Muconolactone isomerase domain-containing protein, from Portibacter, is the target here, and the sequence shown may be one domain of it. The binder is an antibody Fv, a heavy and a light variable domain. The chemical problem is a mixed surface: a strand rich in acids and tyrosines runs beside a loop that carries an arginine next to a phenylalanine, with an acidic helix close by. A binder has to answer negative charge, positive charge and exposed rings, all within a few residues of each other. Every structure and every binding outcome below is computed by a model; none is measured.

Target sequence: MEDNRQYMVEFDVYYQIDGEFESKIPSQRDAISRLFAQGKLLSYSLSKERTKLWGVFLVSSESELIQLIEKLPLTRFMDYDYNELLFHNGLSLIPTMSLN

Starting design: VH: EVKLHQSGAELVNPGASVKISCKAPGYAFDNFLIEWVKQRPGHGLEWIGEIRHSSGYTNYNEKFKDKATFTADTSSNTAYMQLSSLTSDDSAVYYCAKGRFLYWGQGTTVTVSS VL: DIELTQSPSSMYASLGERVTITCKASQDAYGLVNWFQQKPGKSPKTLIYHASNLHDGVPSRFSGSGSGQDYSLIISSLEFEDMGIYYCLQLDVDPLTFGGGTKLELK

Structure prediction before any mutation:
Amino acid sequence: MEDNRQYMVEFDVYYQIDGEFESKIPSQRDAISRLFAQGKLLSYSLSKERTKLWGVFLVSSESELIQLIEKLPLTRFMDYDYNELLFHNGLSLIPTMSLN
Amino acid sequence: EVKLHQSGAELVNPGASVKISCKAPGYAFDNFLIEWVKQRPGHGLEWIGEIRHSSGYTNYNEKFKDKATFTADTSSNTAYMQLSSLTSDDSAVYYCAKGRFLYWGQGTTVTVSS
Amino acid sequence: DIELTQSPSSMYASLGERVTITCKASQDAYGLVNWFQQKPGKSPKTLIYHASNLHDGVPSRFSGSGSGQDYSLIISSLEFEDMGIYYCLQLDVDPLTFGGGTKLELK
């Protein structure tokens, strides 16, 4: 199965993310890093007030999206909704080495 | 302004099933988590499990895995818990809760006759 | 399973008195402990979430503290409306578990 469907996911955090989540933050970071490495997550953002998270996911199905989201350590502290995207464009700031 | 409204009290026979509803009208998100709790006099509060409303993802306390079944109706923002094969031990007040227990329903009393 | 042991199981206190209720977890709960009040015939009402955060609309006389295995709910100056049963809940490890409750009665 090819990953060709993109979803914007909005999470609403029941609580402001503050020191009470510190024990879960390392495992959340690890899970997010794995999703980036797998190409399943394209972007991940937290609001300044720490009440909202957004992620753009690249997956093969809505079912896969839900499975990936529900495996994240912090999802149980959040409500979420998602929309499938027609496109997602972002600026890529990848260092490039000139061979000439 | 989250307000959870549960269905009314139930008087049922042993061996029957009952279905309790928990409605969250006017809430903006489709994928919210509903927790279910049992309270009996002398037994305190017990977590039964949870359902993610729209997606239908469920997580049950092992003690209740054969007793309770969670479902949800996205069009009405209503979650359901069905209790099967009722016995006197199932007579209790059942609560739903949202936002990891920040908001509680008013409770539904289930009485299993004799 | 994480076992939560509340102390005391019941108590009498006078108006204006400072009240402390404790909840001891059988293992580290990492601050993921909530406190609820339940008045007779009513549903539980959340007072404190994640050890120390006051829920919206809860009077400031309520506070919470703790980390690791030891958590406390404090009422700085008891009022008549504070009668009821208080419960702790751990949210760290499935199954989620509640303490046995503390019944608070006025002298």

Residues are numbered sequentially along each chain, not by an antibody scheme. In the starting design, heavy F29 lies along the target's acidic strand, heavy E50 and light D94 pair with target R76, heavy R52 pairs with target E70, and light Y49 and H50 lie against target Y15. Each design changes the current lead, which is replaced only when a design ranks above it.

## Heavy F29 and Y57

Problem: Heavy F29, in the first heavy loop, packs on target E10, D12, D79, Y80 and D81. Heavy Y57, in the second, packs on target E70. What happens with F29→V/Y57→W, one side chain shrinking while the other grows?

Solution: The pair is predicted to be tolerated, with no clear change, and the lead stays. V29 keeps only D79, while W57 holds E70 and adds I66. A loss of surface at one position may be offset by a gain at the other, but the pair cannot separate them.

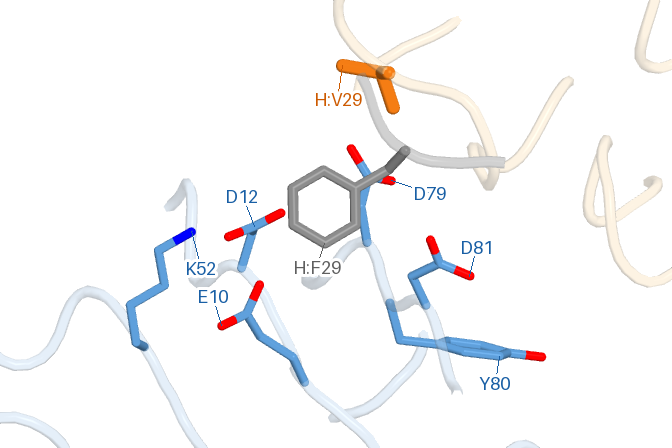
Heavy F29→V beside target E10, D12, K52, D79, Y80 and D81, with the old side chain gray, the new one orange and the target's residues blue. The close-ups each come from a single predicted structure, whose polar contacts are dashed; the text follows the consensus of the predictions, so the two can differ.

## Light D94

Problem: Light D94, in the third light loop, forms a salt bridge with target R76. Does D94→K, which reverses the charge, still suit this spot?

Solution: The change is predicted to be strongly damaging, so the lead stays. The model finds no reliable placement for K94. The likely reason is simple: a lysine facing an arginine replaces attraction with repulsion.

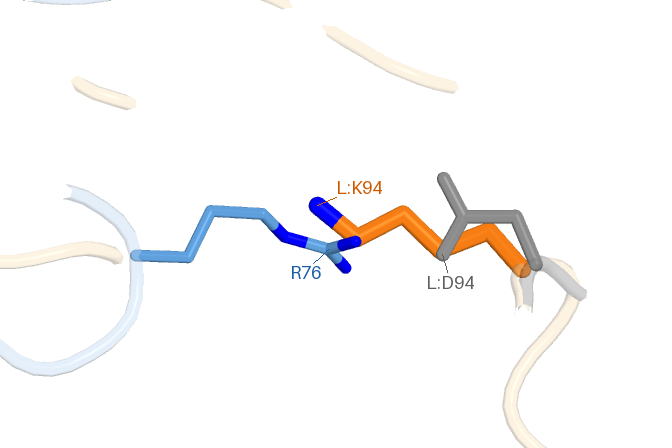
Light D94→K near target R76, with the variant laid onto the earlier design's pose.

## Heavy D30

Problem: Heavy D30, in the first heavy loop, makes a hydrogen bond to target D81 through its backbone, yet its acidic side chain sits close to that same acid. Does D30→L, which removes the charge, help?

Solution: The design ranks about level with the current lead, which stays in place. L30 keeps the backbone hydrogen bond and packs on D81. That bond does not depend on the side chain, which may be why the swap costs so little; relieving the like charges brings no visible gain.

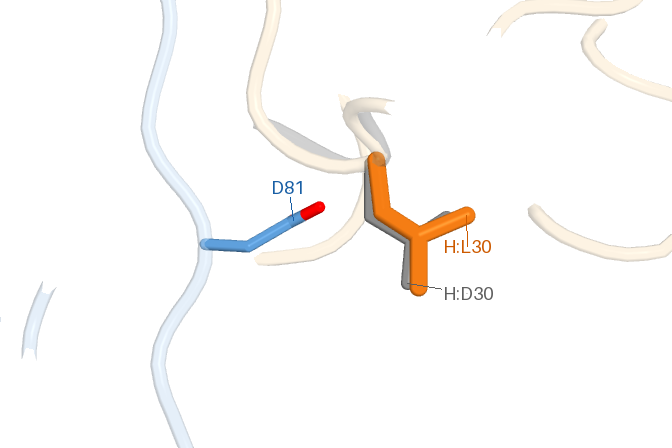
Heavy D30→L next to target D81.

## Light Y49

Problem: Light Y49 is a framework residue whose ring packs on target Y15. Can a small acid take its place, as Y49→D?

Solution: The design underperforms in silico, and the lead is unchanged. D49 has no dependable modelled position. Aspartate offers a charge where a ring had met a ring, so lost aromatic surface is a reasonable explanation.

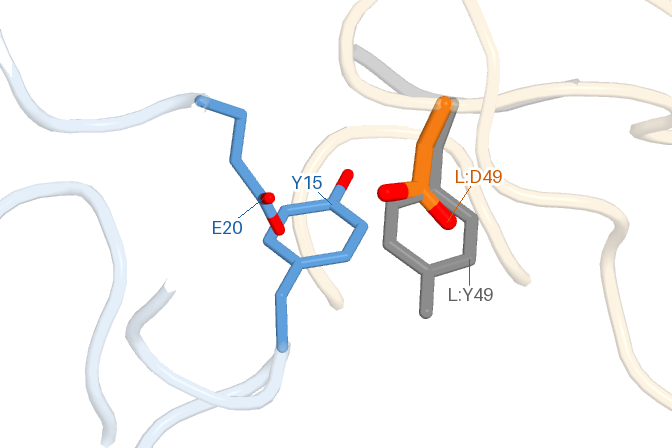
Light Y49→D near target Y15 and E20, with the variant laid onto the earlier design's pose.

## Heavy L33

Problem: Heavy L33, in the first heavy loop, packs on target R76 and makes a backbone hydrogen bond to target Y14. What does L33→R do here?

Solution: It is inferior by the score and is not carried forward. The predicted pose is too uncertain to read contacts for R33. Placing a second positive charge beside R76 probably counts against it.

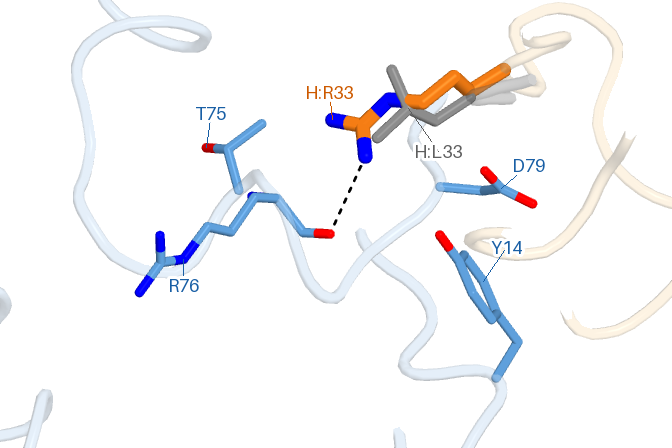
Heavy L33→R among target Y14, T75, R76 and D79.

## Heavy F29, N31, F32 and R52

Problem: Four residues change together: heavy F29→E/N31→T/F32→Y/R52→N. F29 spans the acidic strand, N31 pairs backbone to backbone with target Y80 and packs on it, and F32 packs on D79. R52, in the second loop, forms a salt bridge with target E70, packs on Y80, and hydrogen-bonds through its side chain to the backbone of T75 and M78. Can the site absorb all four?

Solution: The set is predicted to diminish binding severely, and the lead stays. None of the four new residues has a trustworthy placement. E29 would bring negative charge to an acidic strand and N52 gives up the positive charge opposite E70; either could contribute, but the blame cannot be divided.

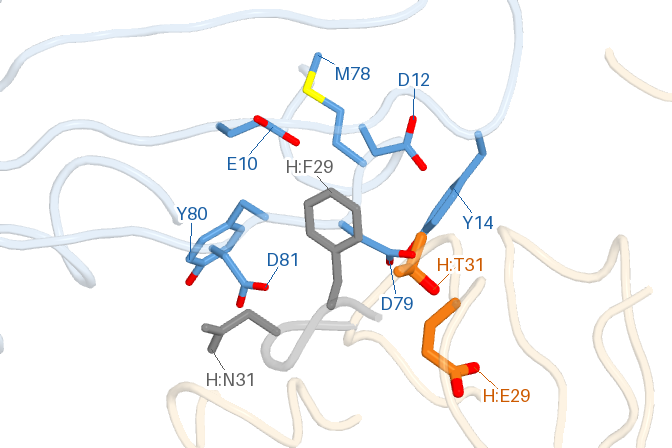
Heavy F29→E and N31→T near target E10, D12, Y14, M78, D79, Y80 and D81, with the variant laid onto the earlier design's pose.

## Heavy Y57

Problem: Heavy Y57 packs on target E70, with the greasy side chain of target I66 nearby. Does the tyrosine need its hydroxyl, or does Y57→F serve as well?

Solution: This design outperforms the lead in silico and becomes the current lead. F57 packs on both I66 and E70. A ring without the polar hydroxyl plausibly suits I66 better. The gain comes despite losses elsewhere: heavy K98 drops its salt bridge with D79, and heavy R100 loses its contacts with Y14 and Y15, while heavy N31 gains a hydrogen bond to D81.

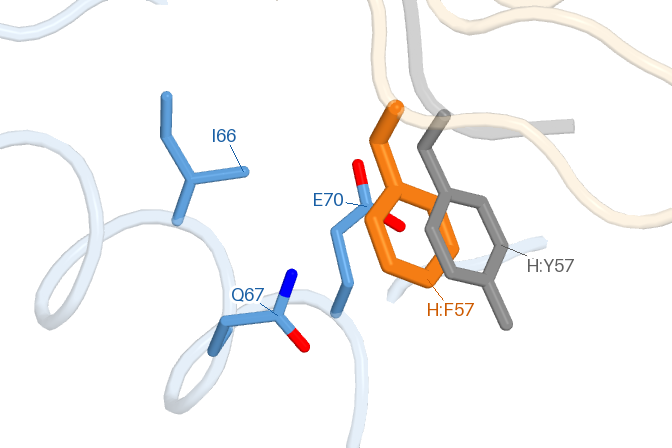
Heavy Y57→F beside target I66, Q67 and E70.

## Light N53 and D94

Problem: In the second light loop, N53 makes only marginal contact with target E20, although acids lie within reach. In the third, D94 still pairs with R76. What follows from light N53→K/D94→I, which adds a positive charge and removes a negative one?

Solution: The pair is predicted to be advantageous and becomes the current lead. K53 forms salt bridges with target D18 and E20, and I94 packs on R76. Opposite charges meeting at K53 are a likely source of the gain, though the two changes are not tested apart. I94 gives up a salt bridge, but unlike lysine it does not repel R76.

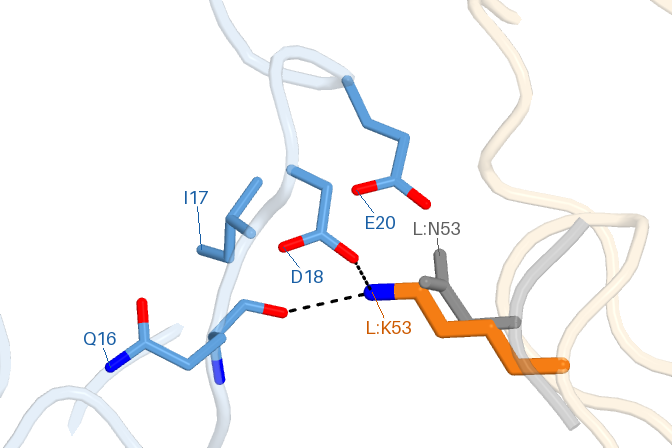
Light N53→K near target Q16, I17, D18 and E20.

## Heavy D30, F32, R52 and S55

Problem: The heavy changes are D30→K/F32→R/R52→H/S55→Y. D30 holds D81 through its backbone, and F32 now has little contact with D79. R52 keeps its salt bridge with E70 and its bonds to the backbone of T75 and M78, while S55 packs on I66 and hydrogen-bonds to Y80. Do more positive charge and a new ring compensate for altering R52?

Solution: The design ranks far lower, and the lead holds. The model gives no settled position for any of the four. Histidine is a weaker, shorter stand-in for arginine opposite E70, which may matter, but the other three changes remain possible causes.

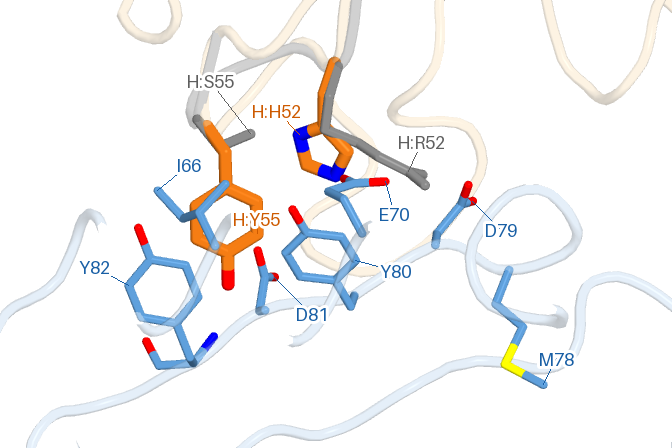
Heavy R52→H and S55→Y near target I66, E70, M78, D79, Y80, D81 and Y82, with the variant laid onto the earlier design's pose.

## Heavy D30, G99 and R100 with light H55

Problem: Heavy D30→K/G99→N/R100→A and light H55→F arrive together. D30 still places its acid near D81. In the third heavy loop, G99 has no lasting contact, and R100 packs on F77 and hydrogen-bonds to its backbone. Light H55 touches nothing consistently. Is trimming R100 worth the new side chains around it?

Solution: The set is superior by the score and becomes the current lead. K30 keeps the backbone bond to D81 and packs on it, N99 packs on Y14, and A100 packs on Y15 and F77. F55 still has no steady contact. Exchanging like charge for opposite charge near D81 is a plausible help, but no single change can claim the gain. Heavy K98 regains its salt bridge with D79, while light K53 keeps D18 and loses E20.

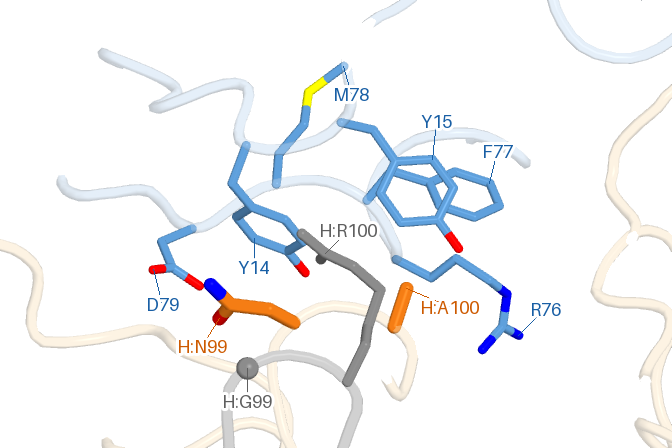
Heavy R100→A and G99→N among target Y14, Y15, R76, F77, M78 and D79.

## Heavy A100

Problem: Heavy A100 is small and packs on target Y15 and F77. Would a larger greasy side chain, A100→I, fill the space better?

Solution: It is predicted to be damaging, and the lead is kept. I100 packs on F77 and R76 but loses Y15. Light D92 gains a salt bridge with K24, yet heavy R52 no longer packs on E70. The extra bulk may fit poorly in this loop as it now stands.

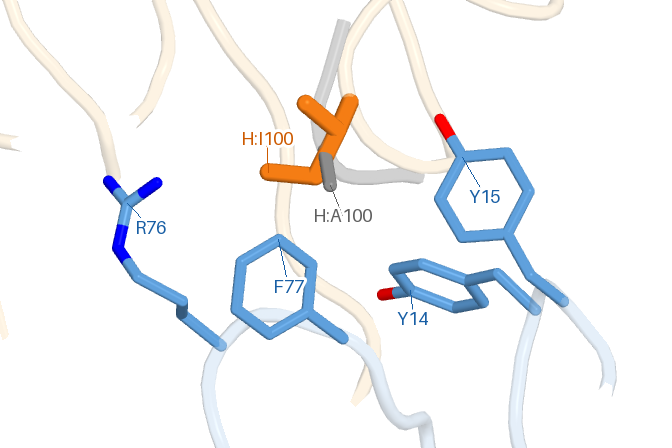
Heavy A100→I near target Y14, Y15, R76 and F77.

## Heavy R52 and S55

Problem: Heavy R52 reaches E70, Y80 and the backbone of T75 and M78, while S55 packs on I66. What does R52→S/S55→I do, removing a charge and adding a greasy group?

Solution: The pair ranks far below the lead, which stays. S52 only grazes E70, and I55 packs on I66 just as the serine did. Serine is too short and uncharged to replace arginine's salt bridge, the likeliest reason, though S55 changes too. Heavy F29 also loses E10, D12 and Y80.

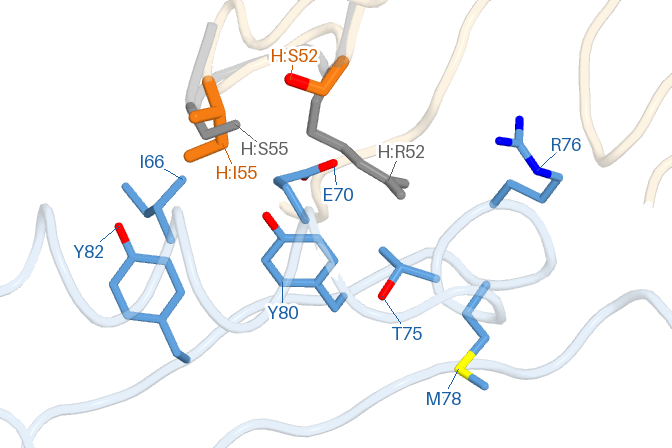
Heavy R52→S and S55→I near target I66, E70, T75, R76, M78, Y80 and Y82.

## Heavy N99

Problem: Heavy N99 packs on target Y14. Does its side chain matter, or can N99→G restore the original glycine?

Solution: The reversal is predicted to diminish binding, so N99 remains. G99 makes only faint contact with Y14 and Y15, and light Y49 stops packing on Q16. Glycine has no side chain to lay against the tyrosine, which fits the result.

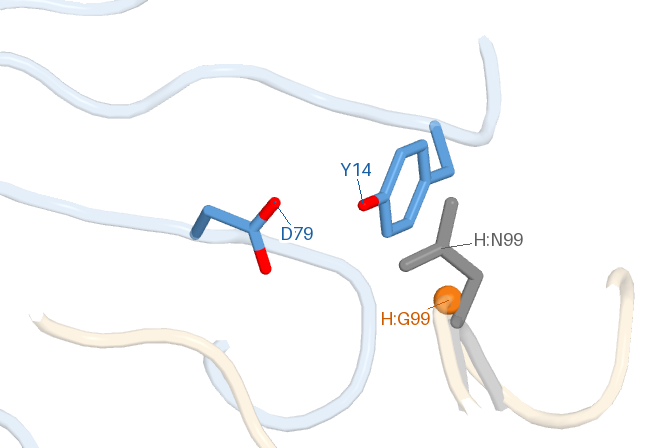
Heavy N99→G near target Y14 and D79.

## Heavy N31 and light Y49

Problem: Heavy N31 pairs backbone to backbone with Y80, and its side chain adds hydrogen bonds to the backbone of Y80 and to D81. Light Y49 packs on Y15 and Q16. Can heavy N31→M and light Y49→P replace these polar and aromatic groups?

Solution: The pair ranks on a par with the lead, which is retained. M31 keeps the backbone pairing and packs on Y80 and Y82. P49 still packs on Y15 and adds a backbone hydrogen bond to it. Preserved contact at both sites may explain the tolerance, even though heavy F29 loses E10, D12 and D79.

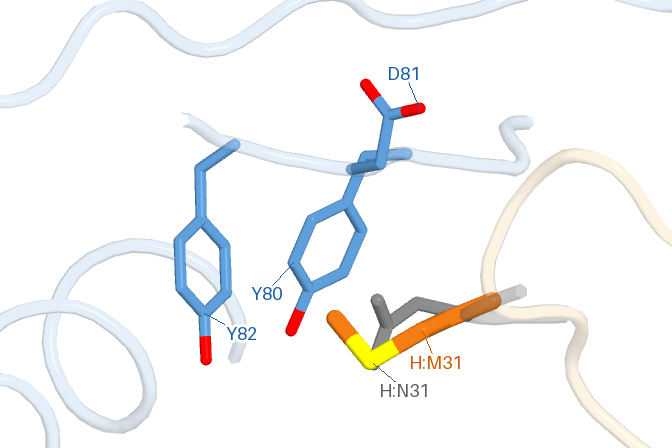
Heavy N31→M near target Y80, D81 and Y82.

## Heavy F29, L33 and E35 with light L32

Problem: Heavy F29→L/L33→D/E35→N and light L32→G change four contact residues. F29 covers the acidic strand, L33 packs on R76, E35 forms a salt bridge with R76, and light L32 packs on I25 and F77. How much of this can go at once?

Solution: The design is predicted to be severely damaging, and the lead stands. No new residue is placed with confidence. Lost ring surface, a lost charge partner for R76 and lost greasy contact all point the same way, but their shares are unknown.

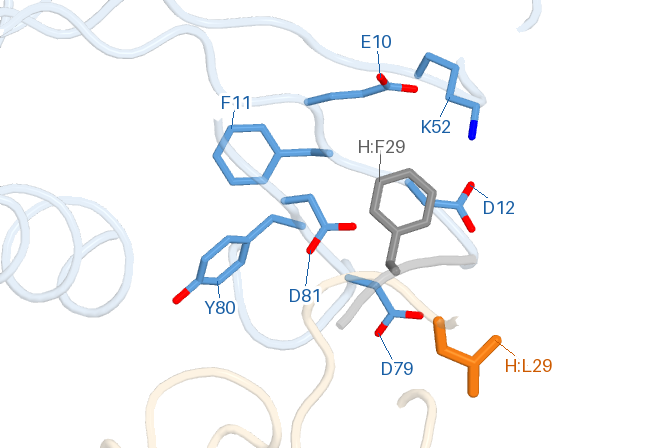
Heavy F29→L near target E10, F11, D12, K52, D79, Y80 and D81, with the variant laid onto the earlier design's pose.

## Heavy N31 and K98 with light Y49 and I94

Problem: Heavy N31→H/K98→L and light Y49→H/I94→D are combined. N31 bonds to Y80 and D81, K98 forms a salt bridge with D79, Y49 packs on Y15 and Q16, and I94 now has only slight contact with R76. Does restoring D94 outweigh the rest?

Solution: The design is inferior by the score, and the lead holds. D94 regains its salt bridge with R76, H31 keeps hydrogen bonds to Y80 and D81, and H49 keeps both of its neighbours. L98, however, has no lasting contact. Losing a positive charge opposite D79 is one plausible cost, not an isolated one.

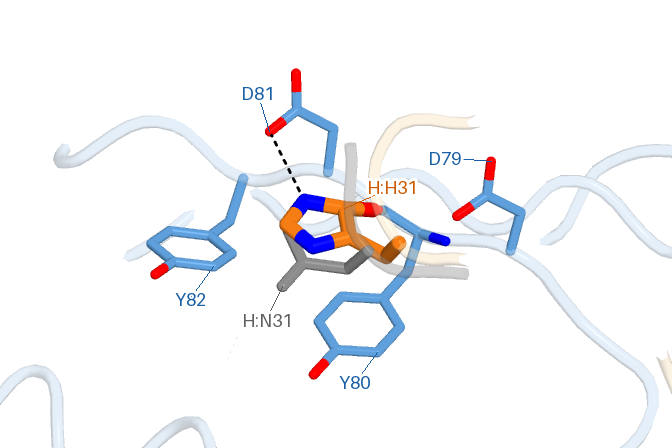
Heavy N31→H near target D79, Y80, D81 and Y82.

## Heavy L33 and L102

Problem: Heavy L33 packs on R76, and L102, in the third loop, packs on Y15. Does L33→A/L102→H trade bulk for polarity usefully?

Solution: The pair ranks lower, and the lead stays. H102 keeps Y15 and adds a hydrogen bond to it, but A33 has only slight contact with Y14 and D79. Heavy E35 also loses its salt bridge with R76. Alanine's smaller surface may leave R76 less well covered, though L102 changes as well.

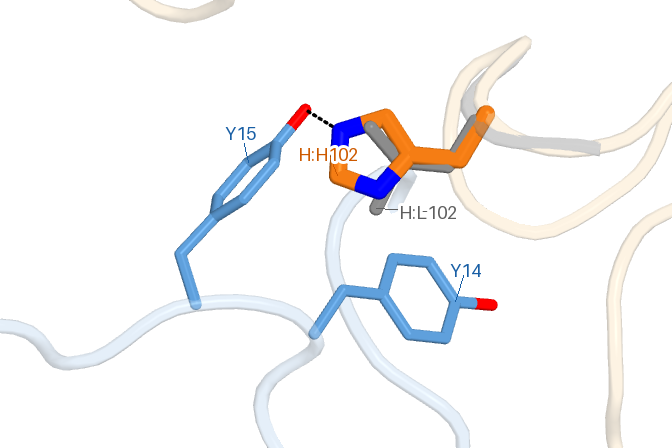
Heavy L102→H near target Y14 and Y15.

## Light L32 and H50

Problem: Light L32 packs on I25 and F77, and light H50 on Y15 and I17. Does L32→F/H50→I, a greasier pair, gain from the target's exposed rings?

Solution: The pair is predicted to be tolerated, about equal to the lead, and is not carried forward. F32 spreads over F21, I25, L74 and F77, and I50 packs on Y15 and F21. The contacts do not explain why this broader greasy patch earns no advantage.

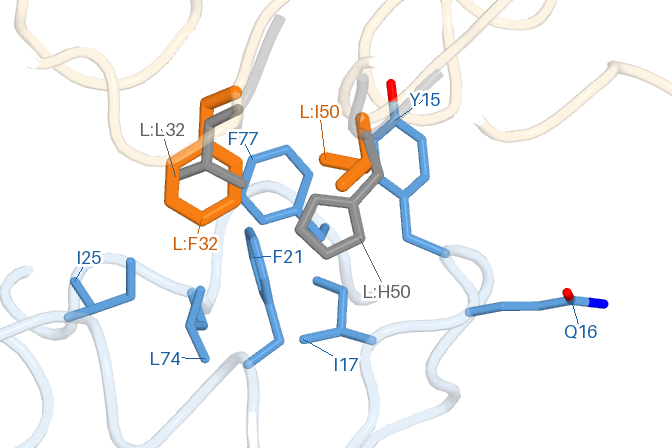
Light L32→F and H50→I near target Y15, Q16, I17, F21, I25, L74 and F77.

## The final design

The overall best is the lead set by heavy D30→K/G99→N/R100→A with light H55→F, built on heavy Y57→F and light N53→K/D94→I. It is predicted to rank far above the starting design.

Final design: VH: EVKLHQSGAELVNPGASVKISCKAPGYAFKNFLIEWVKQRPGHGLEWIGEIRHSSGFTNYNEKFKDKATFTADTSSNTAYMQLSSLTSDDSAVYYCAKNAFLYWGQGTTVTVSS VL: DIELTQSPSSMYASLGERVTITCKASQDAYGLVNWFQQKPGKSPKTLIYHASKLFDGVPSRFSGSGSGQDYSLIISSLEFEDMGIYYCLQLDVIPLTFGGGTKLELK

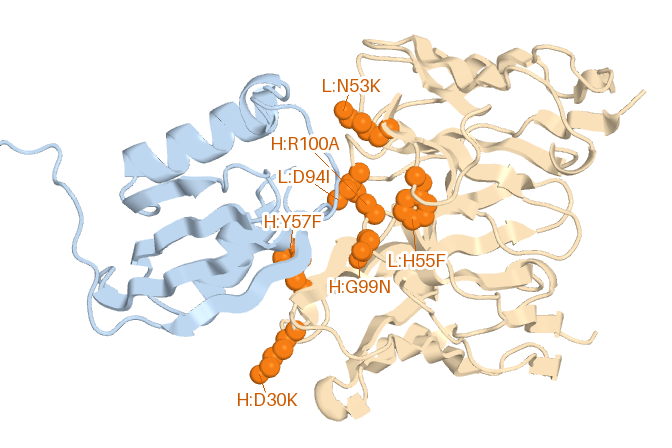
The whole final complex, with the target pale blue, the binder pale orange, and the side chains that differ from the start shown as orange spheres.

## What this target wants from a binder

The predictions favor a binder that matches charge to each patch. Near target E70, they favor arginine at heavy 52: every design that replaces it ranks far lower, though always with other changes. Near the acidic strand, lysine at heavy 98 pairs with D79, and a residue without negative charge suits heavy 30, where leucine alone is neutral and lysine belongs to a winning set. Lysine at light 53 answers D18, again within a winning pair.

Target R76 wants the opposite. Heavy E35 and E50 pair with it, and positive charge beside it, at light 94 or heavy 33, is best avoided. Light 94 accepts isoleucine in a winning pair.

Greasy and aromatic contacts hold the rest. Phenylalanine at heavy 57 beats tyrosine on its own. Phenylalanine at heavy 29 covers the acidic strand; valine there is tolerated alongside another change, while glutamate and leucine appear only in failing sets. Light 49 should keep contact with Y15, and aspartate there is predicted to hurt.

In the third heavy loop, asparagine at 99 is favored over glycine and small alanine at 100 over isoleucine, both tested singly in the final design. Heavy 31, light 32 and light 50 look more forgiving, provided their replacements keep touching the target.